# Nanobody design against a DeoR-like sensor domain

The target is the C-terminal sensor domain of a DeoR-like transcriptional repressor from Enterobacteriaceae.

Target sequence: MKRSIAQAAVELVKPGHRIILDSGTTTFEIARMLRQHTDVIAMTNGMNVANALLEAEGVELLMTGGHLRRQSQSFYGDRAEQSLQNYHFDLLFLGVDAIDLDRGEYA

Starting nanobody (VHH): QVQLVESGGGLVQPGRSLRLSCAASGYNLSNALVAWYRQAPGKQRELVASIIPGVRNYYADSVKGRFTISRDNGKNTVYLQMNSLKPEDTAVYYCNVPFAGYWGQGTQVTVSS

Folding the sequences together gives this model.
């Protein structure tokens, strides 16, 4: 039976892992599946991902700073990128929802 | 002001190689998360590869084993080495710093007889 991309990705997460989650729809599904995990530190720039993790008592949630991009409901900018610095991370989940350049969301 | 400039694209025959470069000005890439995306005509943009210090590089299944992402901090540049190119790799390739929100203008790669 073929499993979802999100299901396969979440199976890589182990206790003690520090992970990065962006704000994409696949990454949001990963976050929902992490609710059963324990001893995980997750950093995200997405309000959707952070909200999905509010009930995940075994996951320590870190939010990036930065400037809110309303269309994607996520934080961007130099401070958002700086939030990743000086942390050791084990896994990166960078979503498949590319920014749509035709909608004028340029920096 | 920040600019990301992709280069190294072109027209090549199937089976050949290209190396794309993403050079940054006004921004230091050395500790940044950097990604390559591509978009073929009529298709959604897709993530190809990403690199951040201390984390295993990511590759899409369609390019795994053929493409390699790397960085040269001395040149403030990230590379995408593309080996064994196939017609389905034809796309505009974009360099991006996802969490900073910077995109390059793209470089065309065309793989055709």
């Amino acid at each position: 039976m073929k499993r979802s991309i999100a299901q396969a990705a979440v199976e890589l997460v182990k206790p003690g892992h520090r992970i990065i989650l962006d704000s994409g729809t696949t990454t949001f599904e990963i976050a929902r599946m992490l609710r059963q995990h324990t001893d995980v530190i997750a950093m995200t720039n997405g309000m959707n991902v952070a909200n999905a993790l509010l009930e995940a008592e075994g996951v320590e949630l870190l939010m990036t700073g930065g400037h809110l991009r309303r269309q994607s409901q996520s934080f961007y900018g130099d401070r958002a990128e700086q939030s990743l610095q000086n942390y050791h991370f084990d896994l990166l989940f960078l979503g498949v929802d590319a920014i749509d350049l035709d909608r004028g969301e340029y920096a | 002001q920040v600019q990301l400039v992709e280069s190294g694209g072109g027209l090549v025959q199937p089976g050949r190689s290209l190396r794309l470069s993403c050079a940054a000005s006004g921004y230091n890439l050395s500790n940044a998360l950097v990604a390559w995306y591509r978009q073929a005509p009529g298709k959604q943009r897709e993530l190809v590869a990403s690199i951040i210090p201390g984390v295993r590089n990511y590759y899409a299944d369609s390019v795994k084993g053929r493409f390699t992402i790397s960085r040269d901090n001395g040149k403030n540049t990230v590379y995408l080495q593309m080996n064994s190119l196939k017609p389905e790799d034809t796309a505009v390739y974009y360099c991006n710093v996802p969490f900073a929100g910077y995109w390059g203008q793209g470089t065309q790669v065309t793989v055709s007889s």

The site centred on a target helix bearing D78, A80, E81 and L84, beside a strand bearing L92 and L94. Numbering is sequential along each chain rather than by an antibody scheme, and residues are the nanobody's unless labelled as the target's. All structures and effects on binding were computed, not measured in experiments.

## 1. L33H + I52V + P98R

This mutant was a poorer predicted binder than the starting design and had no reliable pose. L33 (CDR1), I52 (CDR2) and P98 (CDR3) had together covered target L84, L92 and L94. Polar histidine and charged arginine may have suited those leucines badly.

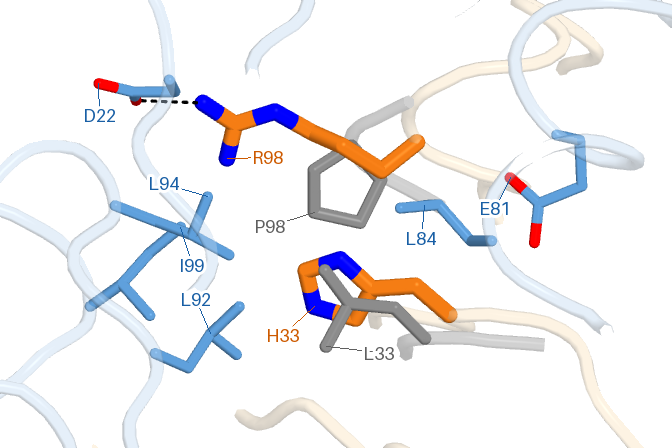
Nanobody L33H and P98R near target E81, L84, L92 and L94, with old side chains gray, new ones orange and target residues blue. The close-ups each come from a single predicted structure, whose polar contacts are dashed; the text goes by what most predictions agree on, which may be fewer bonds.

## 2. L33Y + F99S + A100H

These mutations also underperformed the starting design in silico, leaving the placement uncertain. In CDR3, F99 had nestled among target I20, D22, N45, T64, A80, E81 and L84, and both it and A100 had made backbone hydrogen bonds to target G77. Serine could fill little of that space, though L33Y or A100H may have contributed.

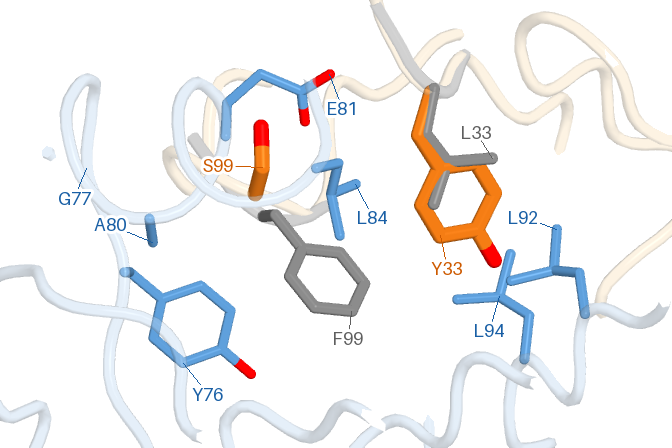
F99S and L33Y laid onto the earlier pose, near target A80, E81, L84 and L92.

## 3. G54R

G54R gave a better predicted binder and became the running best. The CDR2 glycine had only grazed target H88 and F89, whereas arginine lay against target Q85 and hydrogen-bonded to it. The pose shifted: Y27 in CDR1 gained hydrogen bonds to target E81 and the target G77 backbone, while F99 lost its bond to the latter. The benefit may have come from both the longer polar side chain and this reseating.

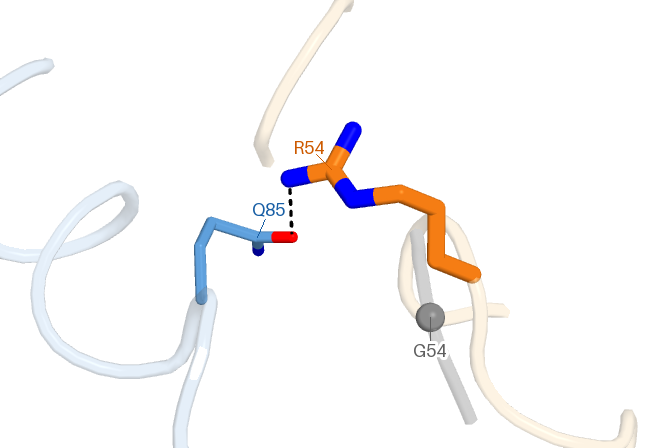
G54R beside target Q85, with the old binder laid onto the new pose.

## 4. I52V

I52V underperformed the running best in silico, and no dependable pose emerged. I52 had only brushed target L92 and L101, so its contacts hardly explain why removing one methylene mattered.

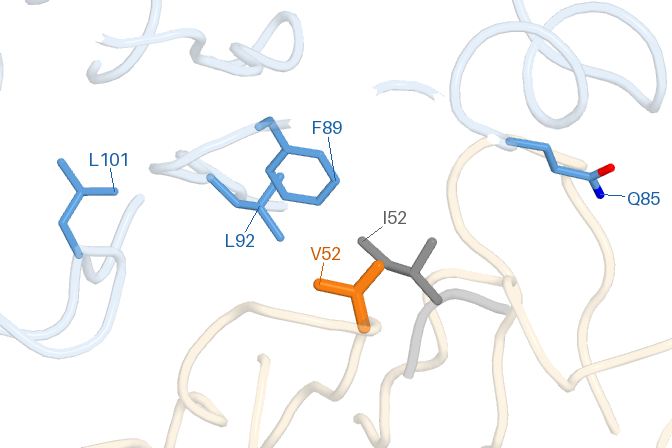
I52V near target Q85, F89, L92 and L101.

## 5. Y27F + N28D + P53I + G101P

The result was a far poorer predicted binder with no settled pose. Phenylalanine lacks the hydroxyl available to Y27 for bonding with target G77 and E81, and N28D put a negative charge where asparagine had touched target D78. Either could have hurt, as could altered loop shapes at P53 and G101, which had little or no target contact.

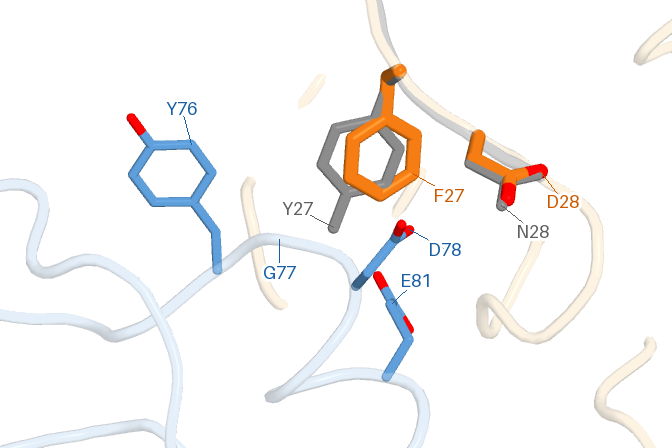
Y27F and N28D laid onto the earlier pose, near target G77, D78 and E81.

## 6. L33T + R54H + Y58F + Y102R

This combination underperformed badly in silico and could not be placed reliably. It shortened both L33, which had rested on target L92, and R54, the partner of target Q85. Y58 (CDR2) kept a ring where it had met target I99. Y102 (CDR3) had hydrogen-bonded to target R69, so arginine there may have brought like charges together.

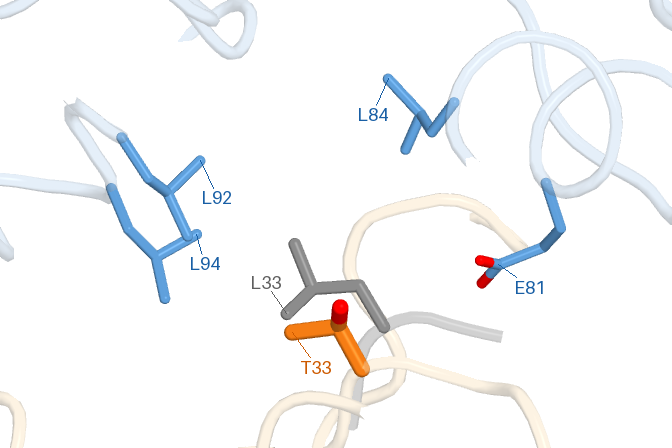
L33T near target E81, L84, L92 and L94.

## 7. Y27F + L33V + F99L

Although conservative, these mutations made a far poorer predicted binder without a trustworthy pose. Y27 lost its hydroxyl, L33 lost reach toward target L92, and F99 lost the ring lying between target N45, T64 and the helix. Hydrophobicity alone was apparently not enough at one or more of these positions.

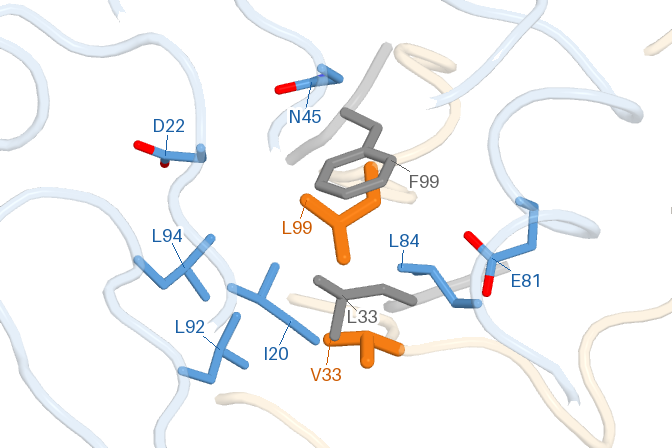
F99L and L33V near target I20, N45, E81, L84 and L92.

## 8. N57Y

N57Y performed about the same in silico and was not kept. In CDR2, asparagine had made no lasting contact, and tyrosine only skimmed target G104 and E105. Gains elsewhere, including L33 against target L84, may have offset losses such as the bond from R54 to target Q85.

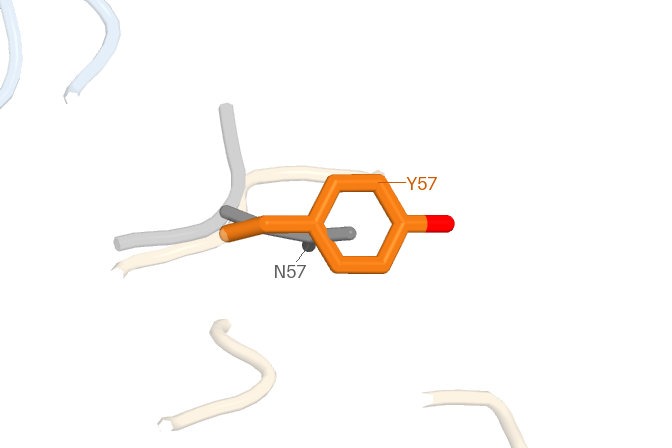
N57Y, with no target residue close enough to be drawn.

## 9. R54K + Y58G + F99G

This mutant was a much poorer predicted binder, with no credible pose. Glycines removed the rings that had met target I99 (Y58) and the pocket around target T64 and L84 (F99), while lysine altered the partner of target Q85. Emptying the pocket was a plausible but unisolated cause.

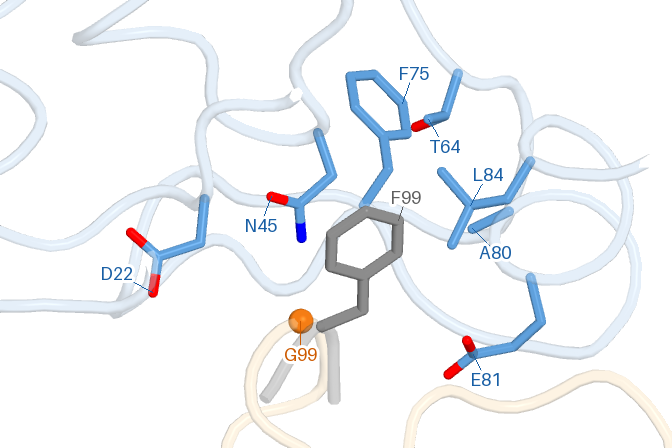
F99G laid onto the earlier pose, near target N45, T64, A80, E81 and L84.

## 10. A32N + R54T + Y58I

The mutant underperformed in silico and adopted a different pose. N32 in CDR1 kept alanine's contact with target E81 and added a hydrogen bond to target Q85. T54 left that glutamine for target H88, and I58 merely grazed target L92 where tyrosine had rested on target I99. The new bond apparently did not offset the rearrangement.

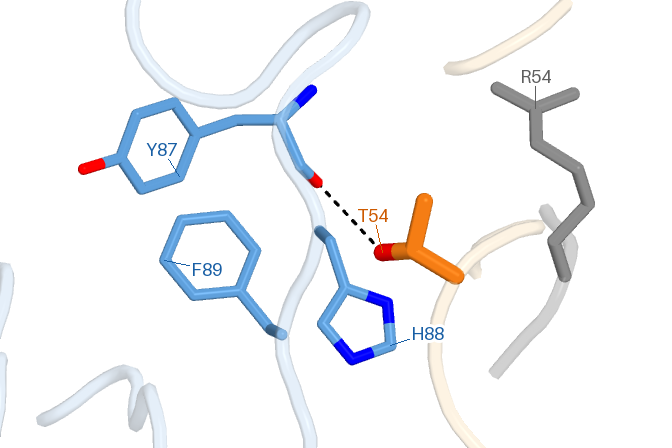
R54T near target Y87, H88 and F89, with the old binder laid onto the new pose.

## 11. N28T + A100G + G101R + Y102F

Together these outperformed the running best in silico and replaced it. In CDR3, where G101 had made no steady contact, arginine reached target S72 and hydrogen-bonded to the side chain and backbone of target S23. F102 gave up tyrosine's bond to target R69 and settled on target Y76, which A100 had previously touched. G100 kept the backbone bond to target R69, and T28 eased away from target D78. Arginine's polar reach and the aromatic pairing may both have helped, but neither was tested alone.

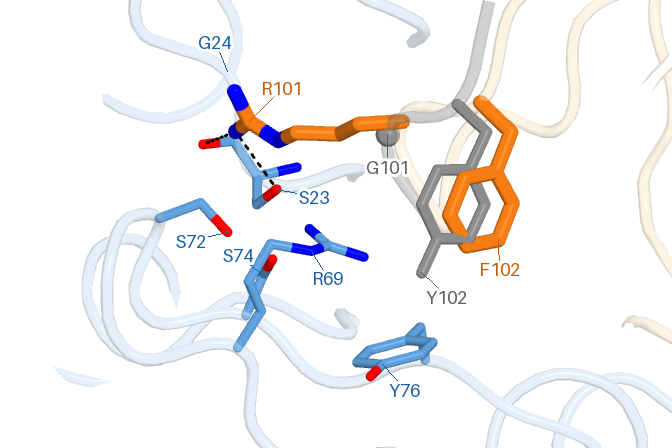
G101R and Y102F near target S23, R69, S72 and Y76.

## 12. I52F + F99N + R101L

Predicted binding was far poorer than for the new running best, and the pose was unresolved. Leucine could not reproduce the side-chain bonds of R101 to target S23. Asparagine put a small polar group in the F99 pocket, and phenylalanine added bulk where I52 had met target L84.

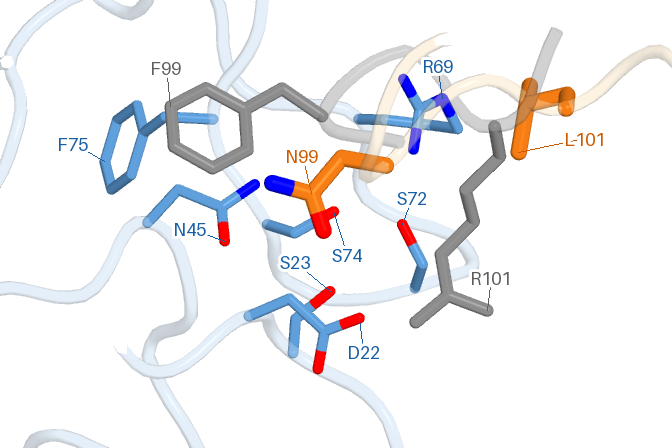
F99N and R101L laid onto the earlier pose, near target S23, N45, R69 and S72.

## 13. I52T

I52T was a poorer predicted binder. Isoleucine had leaned on target L84, but threonine held no steady contact. The pose shifted, and framework L47 came off target D97. As with valine, a smaller side chain seemed to support this part of the interface less well.

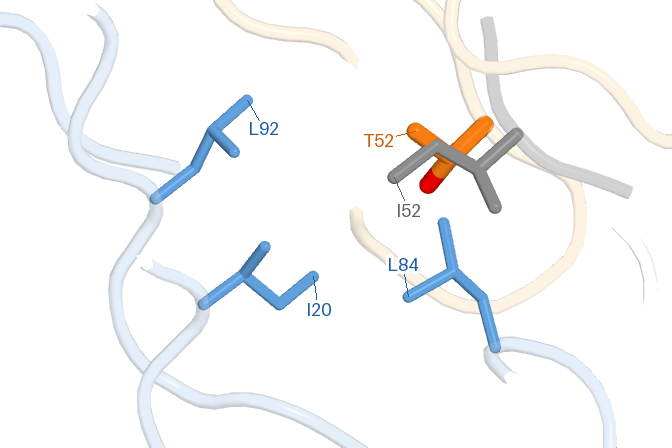
I52T near target I20, L84 and L92.

## 14. T28Q + P53S + V55D + F99N

This set underperformed heavily in silico and yielded no convincing pose. T28 and P53 had been marginal contacts, but V55 in CDR2 had touched target L101 and F99 had filled its pocket. Aspartate and asparagine at those largely nonpolar contacts were the likelier causes.

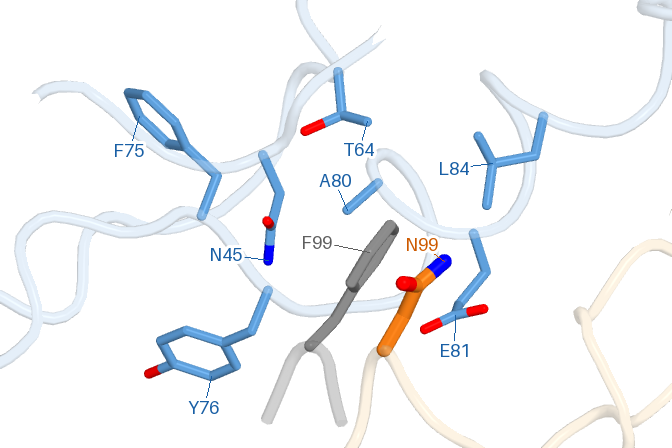
F99N near target N45, T64, A80, E81 and L84.

## 15. Y58P

Y58P left predicted binding essentially unchanged and was not carried forward. Proline retained the contact with target I99 and added target G104, E105 and Y106, while the backbone at positions 49, 50 and 58 hydrogen-bonded to target Y106. Meanwhile R56 lost its contacts with target D102, E105 and Y106, suggesting an even trade.

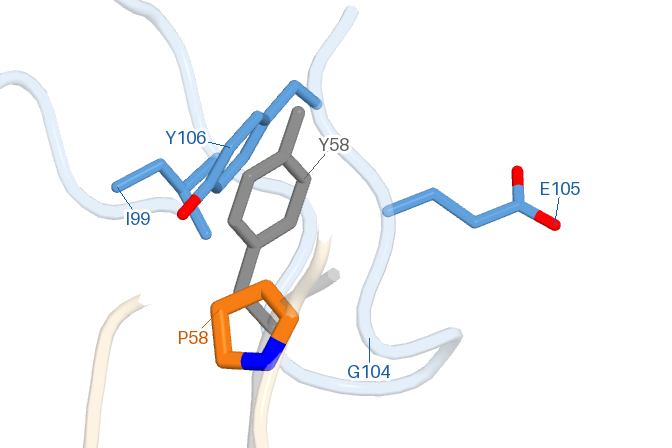
Y58P near target I99, G104, E105 and Y106.

## 16. P53V

The P53V mutant was level with the running best in silico and was not kept. Valine sat more closely against target Q85 than proline had, while R56 lost target D102. Closer nonpolar contact with this polar residue seemed to add little.

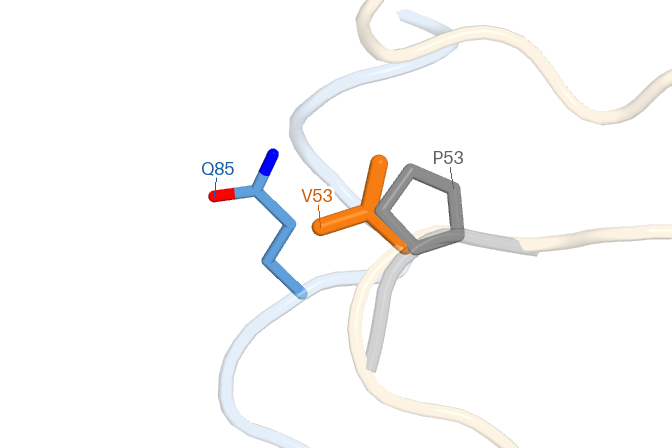
P53V beside target Q85.

## 17. R54L

R54L underperformed in silico. Arginine had hydrogen-bonded to target Q85, whereas leucine found no stable partner, and R56 also lost target E105. This polar edge probably suited a long hydrogen-bond donor better than a hydrocarbon side chain.

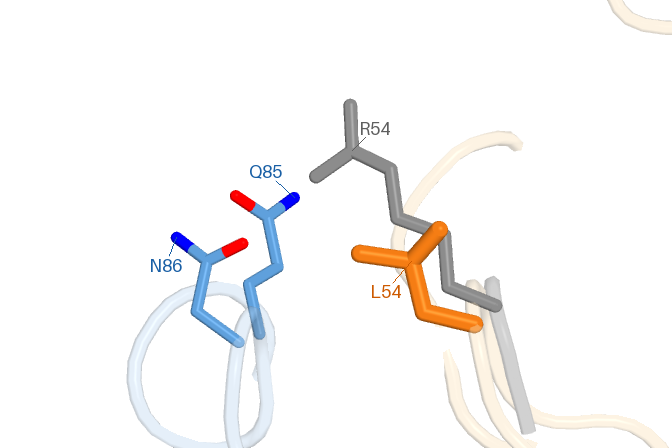
R54L near target Q85 and N86.

## 18. N31T + A32S + N57I

These mutations produced a better predicted binder, which became the running best. I57 kept asparagine's backbone pairing with target E105 and added nonpolar contact with target A107, plausibly because branched side chains suit strand-like pairing. In CDR1, T31 traded contact with target Q82 for a light touch on target E81, against which S32 lay as alanine had. The P53 backbone bonded to target Q85 while R54 lost its bond there, so that arginine bond was evidently dispensable. No single mutation could be credited.

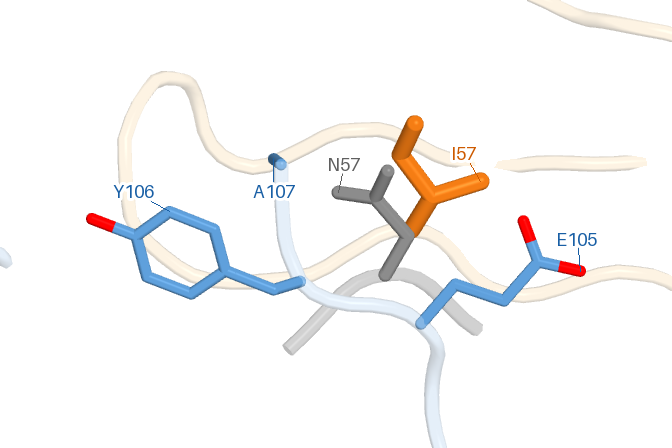
N57I near target E105, Y106 and A107.

## 19. I52W

I52W made a far poorer predicted binder. Tryptophan kept isoleucine's contact with target L84 and reached target I20 and Q85 as well. However, L33 came off target L84, and the hydrogen bonds from P53 to target Q85 and from R56 to the target L101 backbone disappeared. The large ring probably displaced its neighbours.

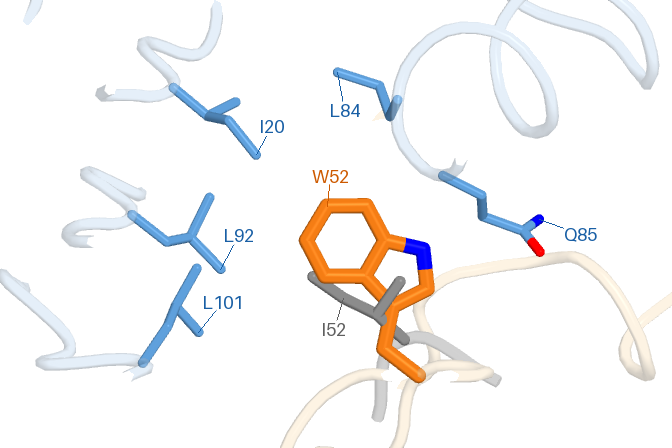
I52W near target I20, L84, Q85, L92 and L101.

## The resulting design

Mutant 18 was the best overall, a far better predicted binder than the start, with a confidently modelled interface. It carried N28T + N31T + A32S + G54R + N57I + A100G + G101R + Y102F.

Final sequence: QVQLVESGGGLVQPGRSLRLSCAASGYTLSTSLVAWYRQAPGKQRELVASIIPRVRIYYADSVKGRFTISRDNGKNTVYLQMNSLKPEDTAVYYCNVPFGRFWGQGTQVTVSS

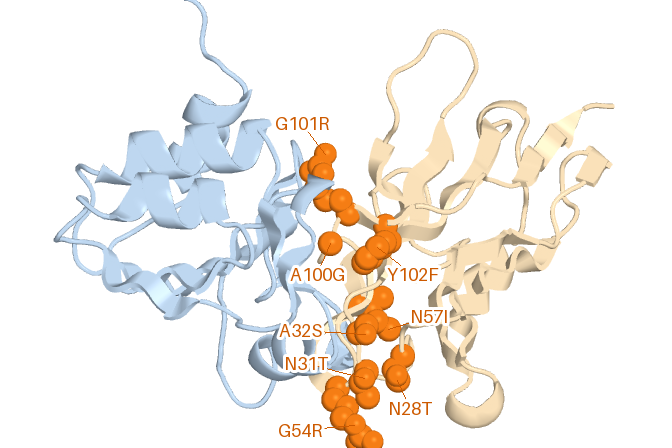
The final complex, with the target pale blue, the nanobody pale orange and side chains that differ from the start as orange spheres.

## What the target wants from a binder

The predictions favored a hydrophobic core: F99 between target N45, T64, Y76 and the helix, L33 on target L84 and L92, and P98 on target L94. Every mutant that changed these positions fared worse, although each carried other mutations too. The evidence was more direct at position 52, beside target L84, where isoleucine beat smaller valine and threonine as well as bulky tryptophan.

Around that core, the predictions favored Y27 hydrogen-bonding to target G77 and E81, and arginine over glycine or leucine at position 54, whose backbone ultimately paired with target A107. As parts of combined changes, they also favored branched I57 along target E105 and A107, long polar R101 near target R69 and S72, and aromatic F102 on target Y76. Positions 53 and 58 tolerated valine and proline, respectively.

The models argued against shrinking the core side chains, making them polar or overfilling position 52. They also disfavored, more tentatively, placing like charges beside target D78 or R69. Extra contacts gave no predicted gain when they cost neighbouring residues theirs.